Researcher: The target is the bacterial urease accessory protein UreE, with this sequence: MLLTRYDPPDQITDGPYRPSDSLSLRFDQRCKSRFAAVTTTQQSKVTVVLPRGLVLRNGGRLSNKDGDCLEVLAAHETLYRVTAKNPHDLLRATYHLGNRHVRLEVKPNFLQLEPDPVLLEMLHQLGGVEVKTVEAIFEPETGAYGGGHHHGHDETYSEDYAAAQAVFHYHHG

The starting design is a 64-residue minibinder: QLRNEIEREFARLLADEDLFDRFVADLYADFRRDHPGFDESFEEFRRVIRRLAEEFLRAARAAQ

A model of the two together, with the target as the first chain:
Amino acid sequence: MLLTRYDPPDQITDGPYRPSDSLSLRFDQRCKSRFAAVTTTQQSKVTVVLPRGLVLRNGGRLSNKDGDCLEVLAAHETLYRVTAKNPHDLLRATYHLGNRHVRLEVKPNFLQLEPDPVLLEMLHQLGGVEVKTVEAIFEPETGAYGGGHHHGHDETYSEDYAAAQAVFHYHHG
Amino acid sequence: QLRNEIEREFARLLADEDLFDRFVADLYADFRRDHPGFDESFEEFRRVIRRLAEEFLRAARAAQ
Repeated sequence: MLLTRYDPPDQITDGPYRPSDSLSLRFDQRCKSRFAAVTTTQQSKVTVVLPRGLVLRNGGRLSNKDGDCLEVLAAHETLYRVTAKNPHDLLRATYHLGNRHVRLEVKPNFLQLEPDPVLLEMLHQLGGVEVKTVEAIFEPETGAYGGGHHHGHDETYSEDYAAAQAVFHYHHG
Repeated sequence: QLRNEIEREFARLLADEDLFDRFVADLYADFRRDHPGFDESFEEFRRVIRRLAEEFLRAARAAQ
């Protein structure tokens, strides 16, 4: 089965086709334009070929001209969840994290990001935040911090990351 | 519970430019103290902090 069309969840209309199965995909898989996958219920092999630059969202649909239709489900992933007790500490952590190429999900009162021991050490050194490892879906903002041109992207982030890496290896090495 | 308090605080900061400026100034001073190589201008830092606060507030309102 070859799937060549993507409809985001907010653009799905009452059409003649309903999803017959789903694909459970991590975020890095949902960023690919060409990939093979296995359906969740029937365990059927499929190939997805899409225009570049699409990010497949939870609840979106993949289809083809033959009437095949699958639902995209965001898989649960191991993530760091960062919380703070006040706006100052939350914004401080977000600014440091937002100055990088790392994918960051902004929630009402916490952040989620992919695990990285060096970033964990940086967050501990900042103080004022708690970091928990969670299993959750991951839907980071595209272009808000990681895809756009710099502010805070650059040497400051690189220096923070390098400093955290040195501390991490000292304490865990 | 903490969610409502943080949303309220972000809304308060964004509604009062003098309060916002004092908040950003304190945060900027912390960044410069903690990171001697930090070279962002105050105006650029302020603009980024405003955008971040707006994102948290938008996320909180969408979740209700």

Where does it sit?

Modeller: Every structure and outcome here is a computed prediction, and none is a laboratory measurement. The binder's three helices gather around a target helix bearing P87, H88, L90, L91, R92, T94, Y95 and H96. Binder helix 1 covers the P87 end, and helix 2 runs along H88, R92 and H96. Helix 3 stretches from Y95 to the target's strand residues V106, K107 and L111 and its loop residue P108.

Researcher: What does F31I do in binder helix 2?

Modeller: Predicted affinity increases greatly, and this design becomes the incumbent, the base for further changes. Phenylalanine lies against target R92, Y95 and H96. Isoleucine keeps the latter two in this model, while binder D34 now meets H96 and hydrogen bonds to it. The smaller side chain may let its neighbour approach more closely.

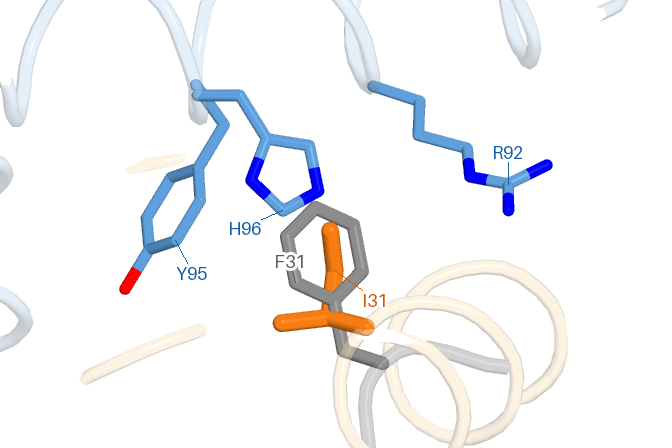
F31I, with the old side chain in gray laid onto the new pose, the new one in orange, and target R92, Y95 and H96 in blue. Only one of the repeated predictions is pictured each time, with dashes for its possible hydrogen bonds; the description keeps to bonds found in a majority of the models.

Researcher: And E40L in the binder's loop, with I49L in helix 3?

Modeller: The pair ranks far worse and is dropped. In the incumbent, E40 only grazes target V167, and I49 grazes L91 and Y95. The variant cannot be placed reliably, so the contacts offer no explanation, and neither change can be singled out.

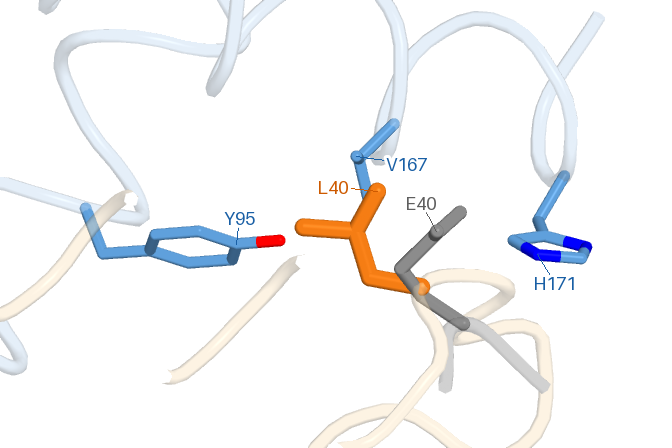
E40L laid onto the earlier pose, with target Y95, V167 and H171.

Researcher: How about F45W with A53V, both in helix 3?

Modeller: They bring a large predicted loss, so the incumbent stands. Tryptophan keeps phenylalanine's contact with target Y95 and adds F168, while position 53 brushes L91 either way. Elsewhere, binder L27 gains target L91 and H35 gains Y95, but I6 loses N109, I31 loses H96 and V48 loses Y95. Added bulk at either position may unsettle the surrounding fit.

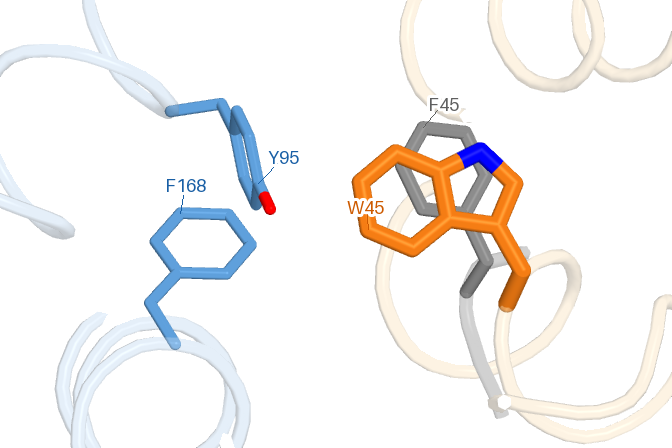
F45W with target Y95 and F168.

Researcher: What about I49W alone?

Modeller: It is strongly disfavored by the calculation and set aside. Isoleucine has only light contact with target L91 and Y95, and the tryptophan design has no dependable placement. Perhaps there is too little room for such a large ring.

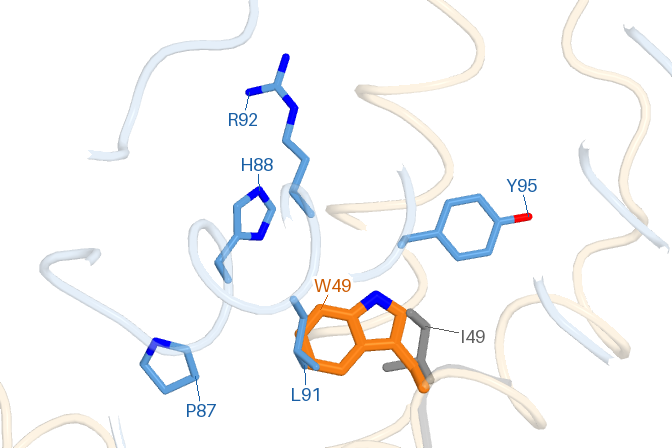
I49W laid onto the earlier pose, with target residues including L91, R92 and Y95.

Researcher: What happens with L52Y, further along helix 3?

Modeller: The modelled interaction gets stronger, and L52Y joins F31I in the incumbent. Leucine touches target T94, whereas tyrosine touches both T94 and Y95. The binder also shifts, bringing its I49 against Y95. A side chain with a polar tip may suit this spot, though the contacts alone do not establish the cause.

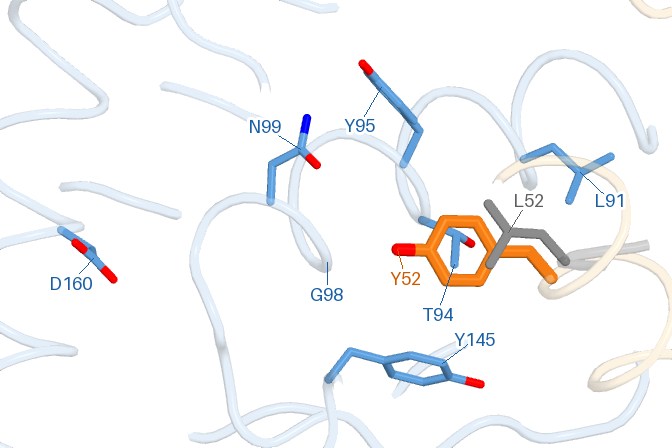
L52Y with target residues including L91, T94, Y95 and G98.

Researcher: And A60E, near the end of that helix?

Modeller: Predicted affinity decreases sharply, so alanine stays. Its methyl group rests against target P108, and with glutamate the binder's position becomes uncertain. A long, charged side chain probably fits poorly against the nonpolar proline ring.

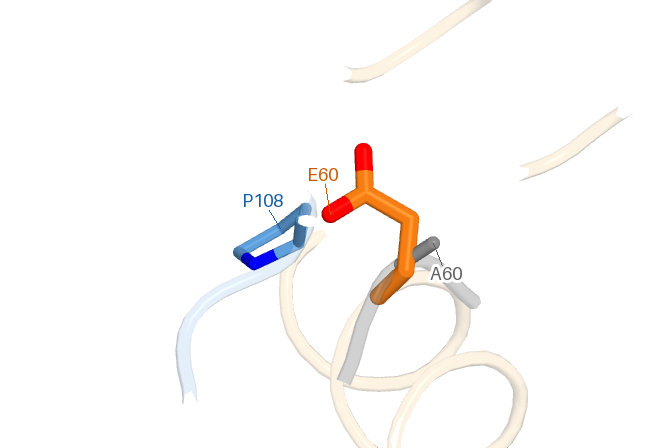
A60E laid onto the earlier pose, with target P108.

Researcher: What does E9F do in helix 1?

Modeller: It ranks far worse and is not kept. Glutamate lies against target P87, while the phenylalanine design yields no trustworthy arrangement. Aromatic rings often pair well with proline, so the old contact does not explain this result.

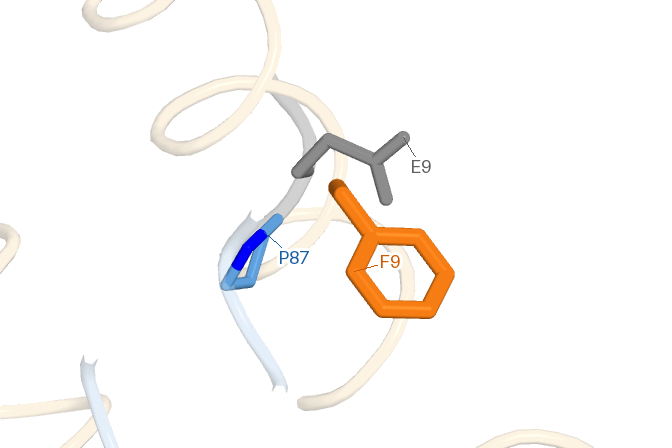
E9F laid onto the earlier pose, with target P87.

Researcher: How does F56I fare in helix 3?

Modeller: The modelled interaction gets much weaker, and phenylalanine stays. Its ring spans a largely hydrophobic patch of target L90, L91, T94, V106 and L111. Isoleucine no longer reaches T94 or L111, the binder moves, and its I6 leaves target P87. A shorter, branched side chain seems unable to fill the patch.

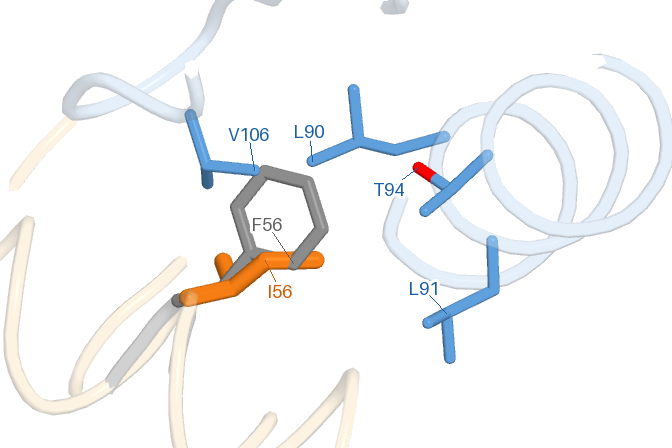
F56I, the old binder laid onto the new pose, with target L90, L91, T94 and V106.

Researcher: And L27N in helix 2?

Modeller: That is a large predicted loss, leaving the incumbent in place. Leucine nestles against target H88 and R92, but the asparagine design cannot be positioned with confidence. Although those target residues are polar, the histidine ring and arginine's carbon chain offer surfaces that may suit a hydrophobic partner.

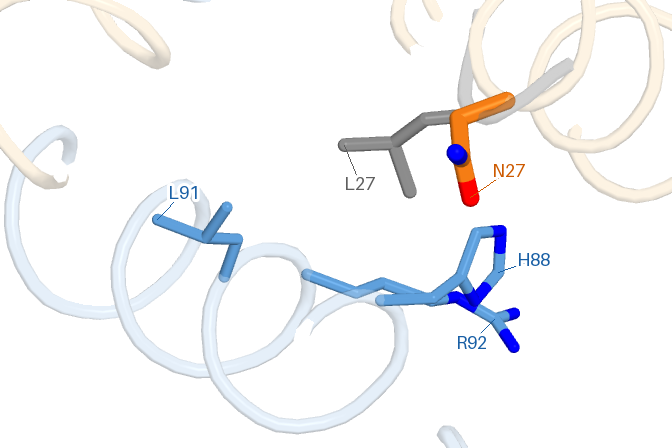
L27N laid onto the earlier pose, with target H88, L91 and R92.

Researcher: What about F56H?

Modeller: The calculation strongly disfavors it, so F56 remains. Histidine keeps target L90 and V106 and forms hydrogen bonds to T94 and the backbone of K107, but gives up L91 and L111. The new bonds apparently do not repay the lost hydrophobic contact and the cost of burying a polar ring.

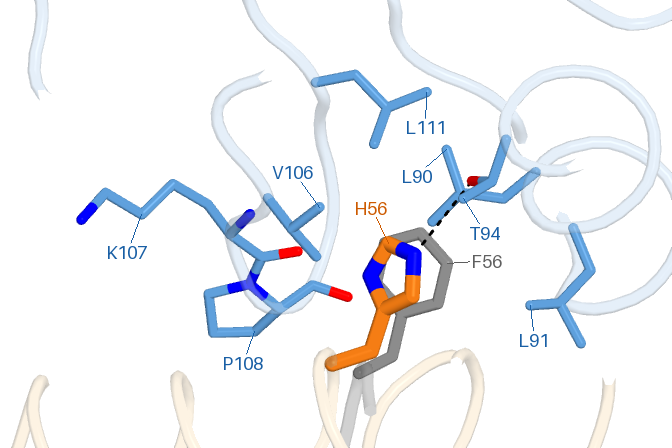
F56H with target residues including L90, L91, T94, V106, K107 and L111.

Researcher: What comes of F45L?

Modeller: Predicted affinity decreases greatly, and the change is dropped. Phenylalanine leans on target Y95, whereas leucine makes no lasting contact with the target. The binder shifts, and its I31 loses a contact with target R92 that the incumbent has. Leucine may be too short to reach Y95.

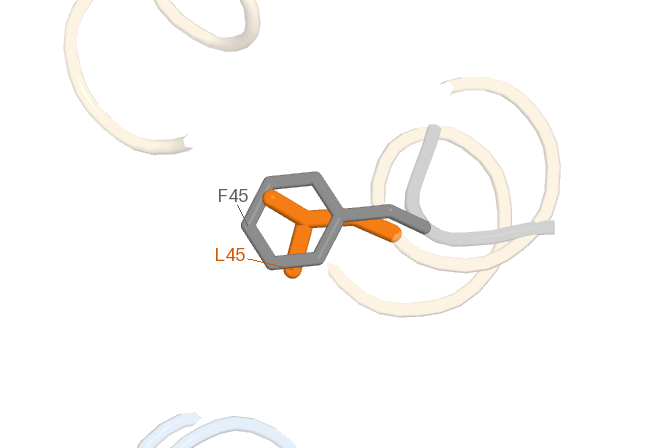
F45L, the old binder laid onto the new pose, with no target residue close enough to be drawn.

Researcher: And D30E in helix 2?

Modeller: It ranks far worse, so aspartate stays. Glutamate preserves the hydrogen bond to target H88 and adds a salt bridge with R92. However, binder I31 loses R92 and binder I6 loses P87. The longer side chain may draw the arginine away from a more useful arrangement, so an extra salt bridge need not help.

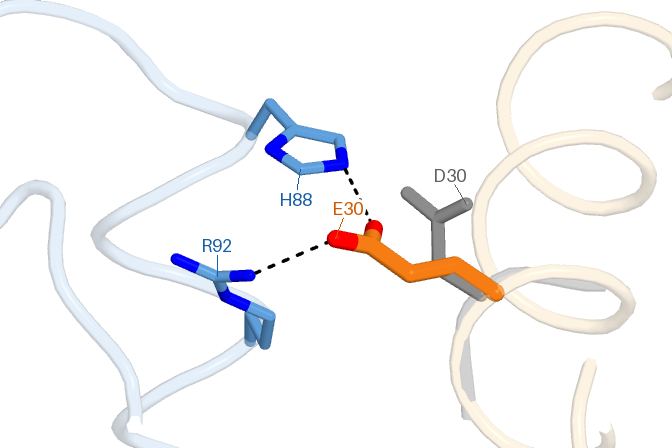
D30E, the old binder laid onto the new pose, with target H88 and R92.

Researcher: How about F23W in helix 2 together with I49F?

Modeller: The modelled interaction gets far weaker, and neither is kept. In the incumbent, F23 sits against target P87, H88 and L91, and I49 against Y95. No reliable complex emerges for the variant. Both changes add bulk, so crowding is plausible, but their effects cannot be separated.

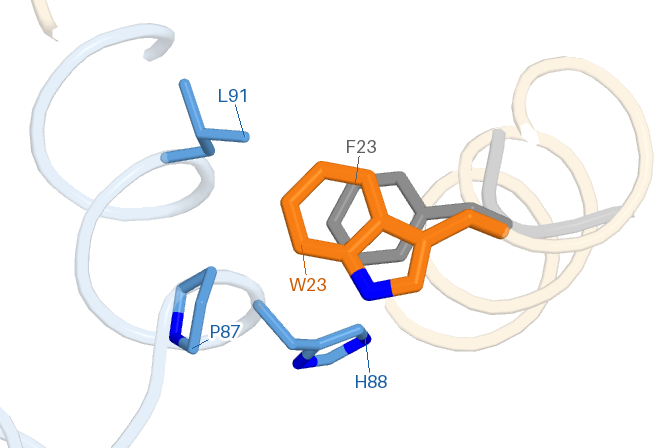
F23W laid onto the earlier pose, with target P87, H88 and L91.

Researcher: What does E44D do in helix 3?

Modeller: Predicted affinity is about the same, and the incumbent is retained. Neither side chain holds a consistent contact with the target, which probably explains why shortening it while keeping the charge matters little.

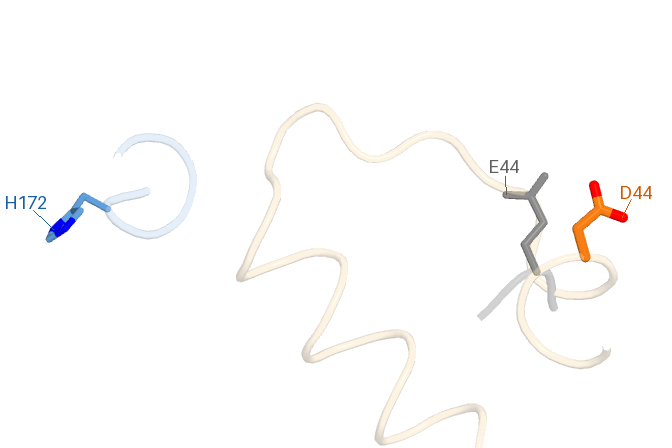
E44D with target H172.

Researcher: And D30Y?

Modeller: It gives a large predicted loss and is discarded. Aspartate hydrogen bonds to target H88, while the tyrosine design's placement is too uncertain to describe. Taken with D30E, this suggests that the position suits a short acidic side chain.

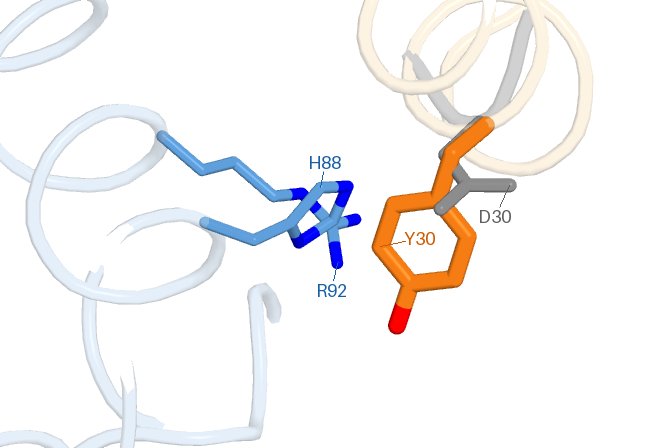
D30Y laid onto the earlier pose, with target H88 and R92.

Researcher: What about R3A with I6F, both in helix 1?

Modeller: The pair is favored by the calculation, and both enter the incumbent. Arginine rests on target P108, whereas alanine only skims P108 and N109. Phenylalanine keeps isoleucine's contacts with target P87 and N109 and extends to K85, N86 and L90. That broader coverage could explain the gain, but removing the arginine could also contribute, and neither change appears alone.

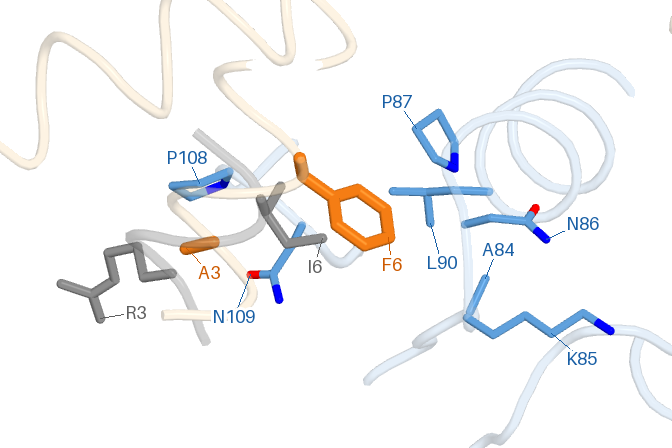
I6F and R3A with target residues including K85, N86, P87, L90, P108 and N109.

Researcher: How does Y52Q fare?

Modeller: It ranks about the same, so tyrosine stays. In the incumbent, Y52 touches target T94, Y95 and H149. Glutamine keeps only T94, but the binder shifts and its H35 now meets target H96 with a hydrogen bond, which may compensate. The ring therefore seems dispensable. What tyrosine and glutamine share, and leucine lacks, is a polar end.

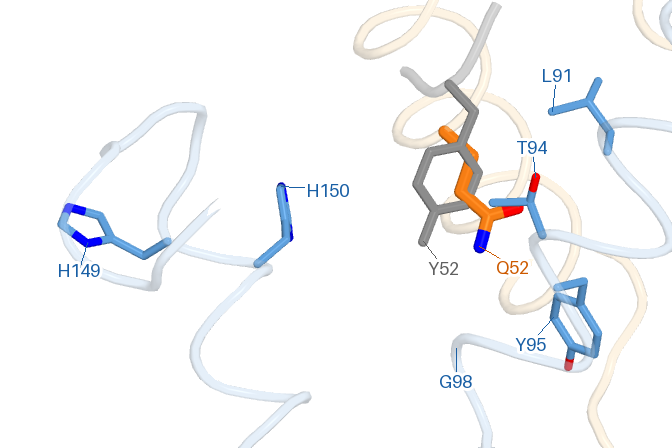
Y52Q with target residues including T94, Y95 and H149.

Researcher: Which design is best overall?

Modeller: The one carrying R3A, I6F, F31I and L52Y. It ranks far better than the start, and its interface is predicted with confidence. Its sequence is: QLANEFEREFARLLADEDLFDRFVADLYADIRRDHPGFDESFEEFRRVIRRYAEEFLRAARAAQ

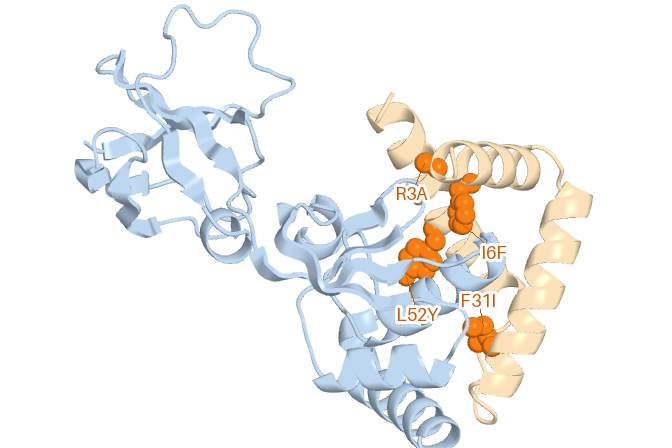
The whole final complex, with the target in pale blue, the binder in pale orange and the side chains that differ from the start as orange spheres.

Researcher: So what does this target want from a binder?

Modeller: The predictions favor closely fitted hydrophobic side chains along the target helix. Phenylalanine is preferred at binder position 56, over the patch around target L90, L91 and V106, and at 45, against Y95. Binder F6, F10 and F23 surround target P87, though the support for F6 comes paired with A3. Leucine suits binder position 27, and isoleucine does far better than phenylalanine at 31.

Around this core, they favor a short aspartate at binder position 30 for target H88, and a polar-tipped side chain at 52 beside T94. Binder D34 pairs with target R92 and H96, although it is never varied. The predictions also favor keeping binder E9 and a small residue at 60. They argue against a bulky ring at 49, against making 27 or 56 polar, and against shortening 45 or 56. New hydrogen bonds or salt bridges bring no predicted gain here when existing packing is lost with them.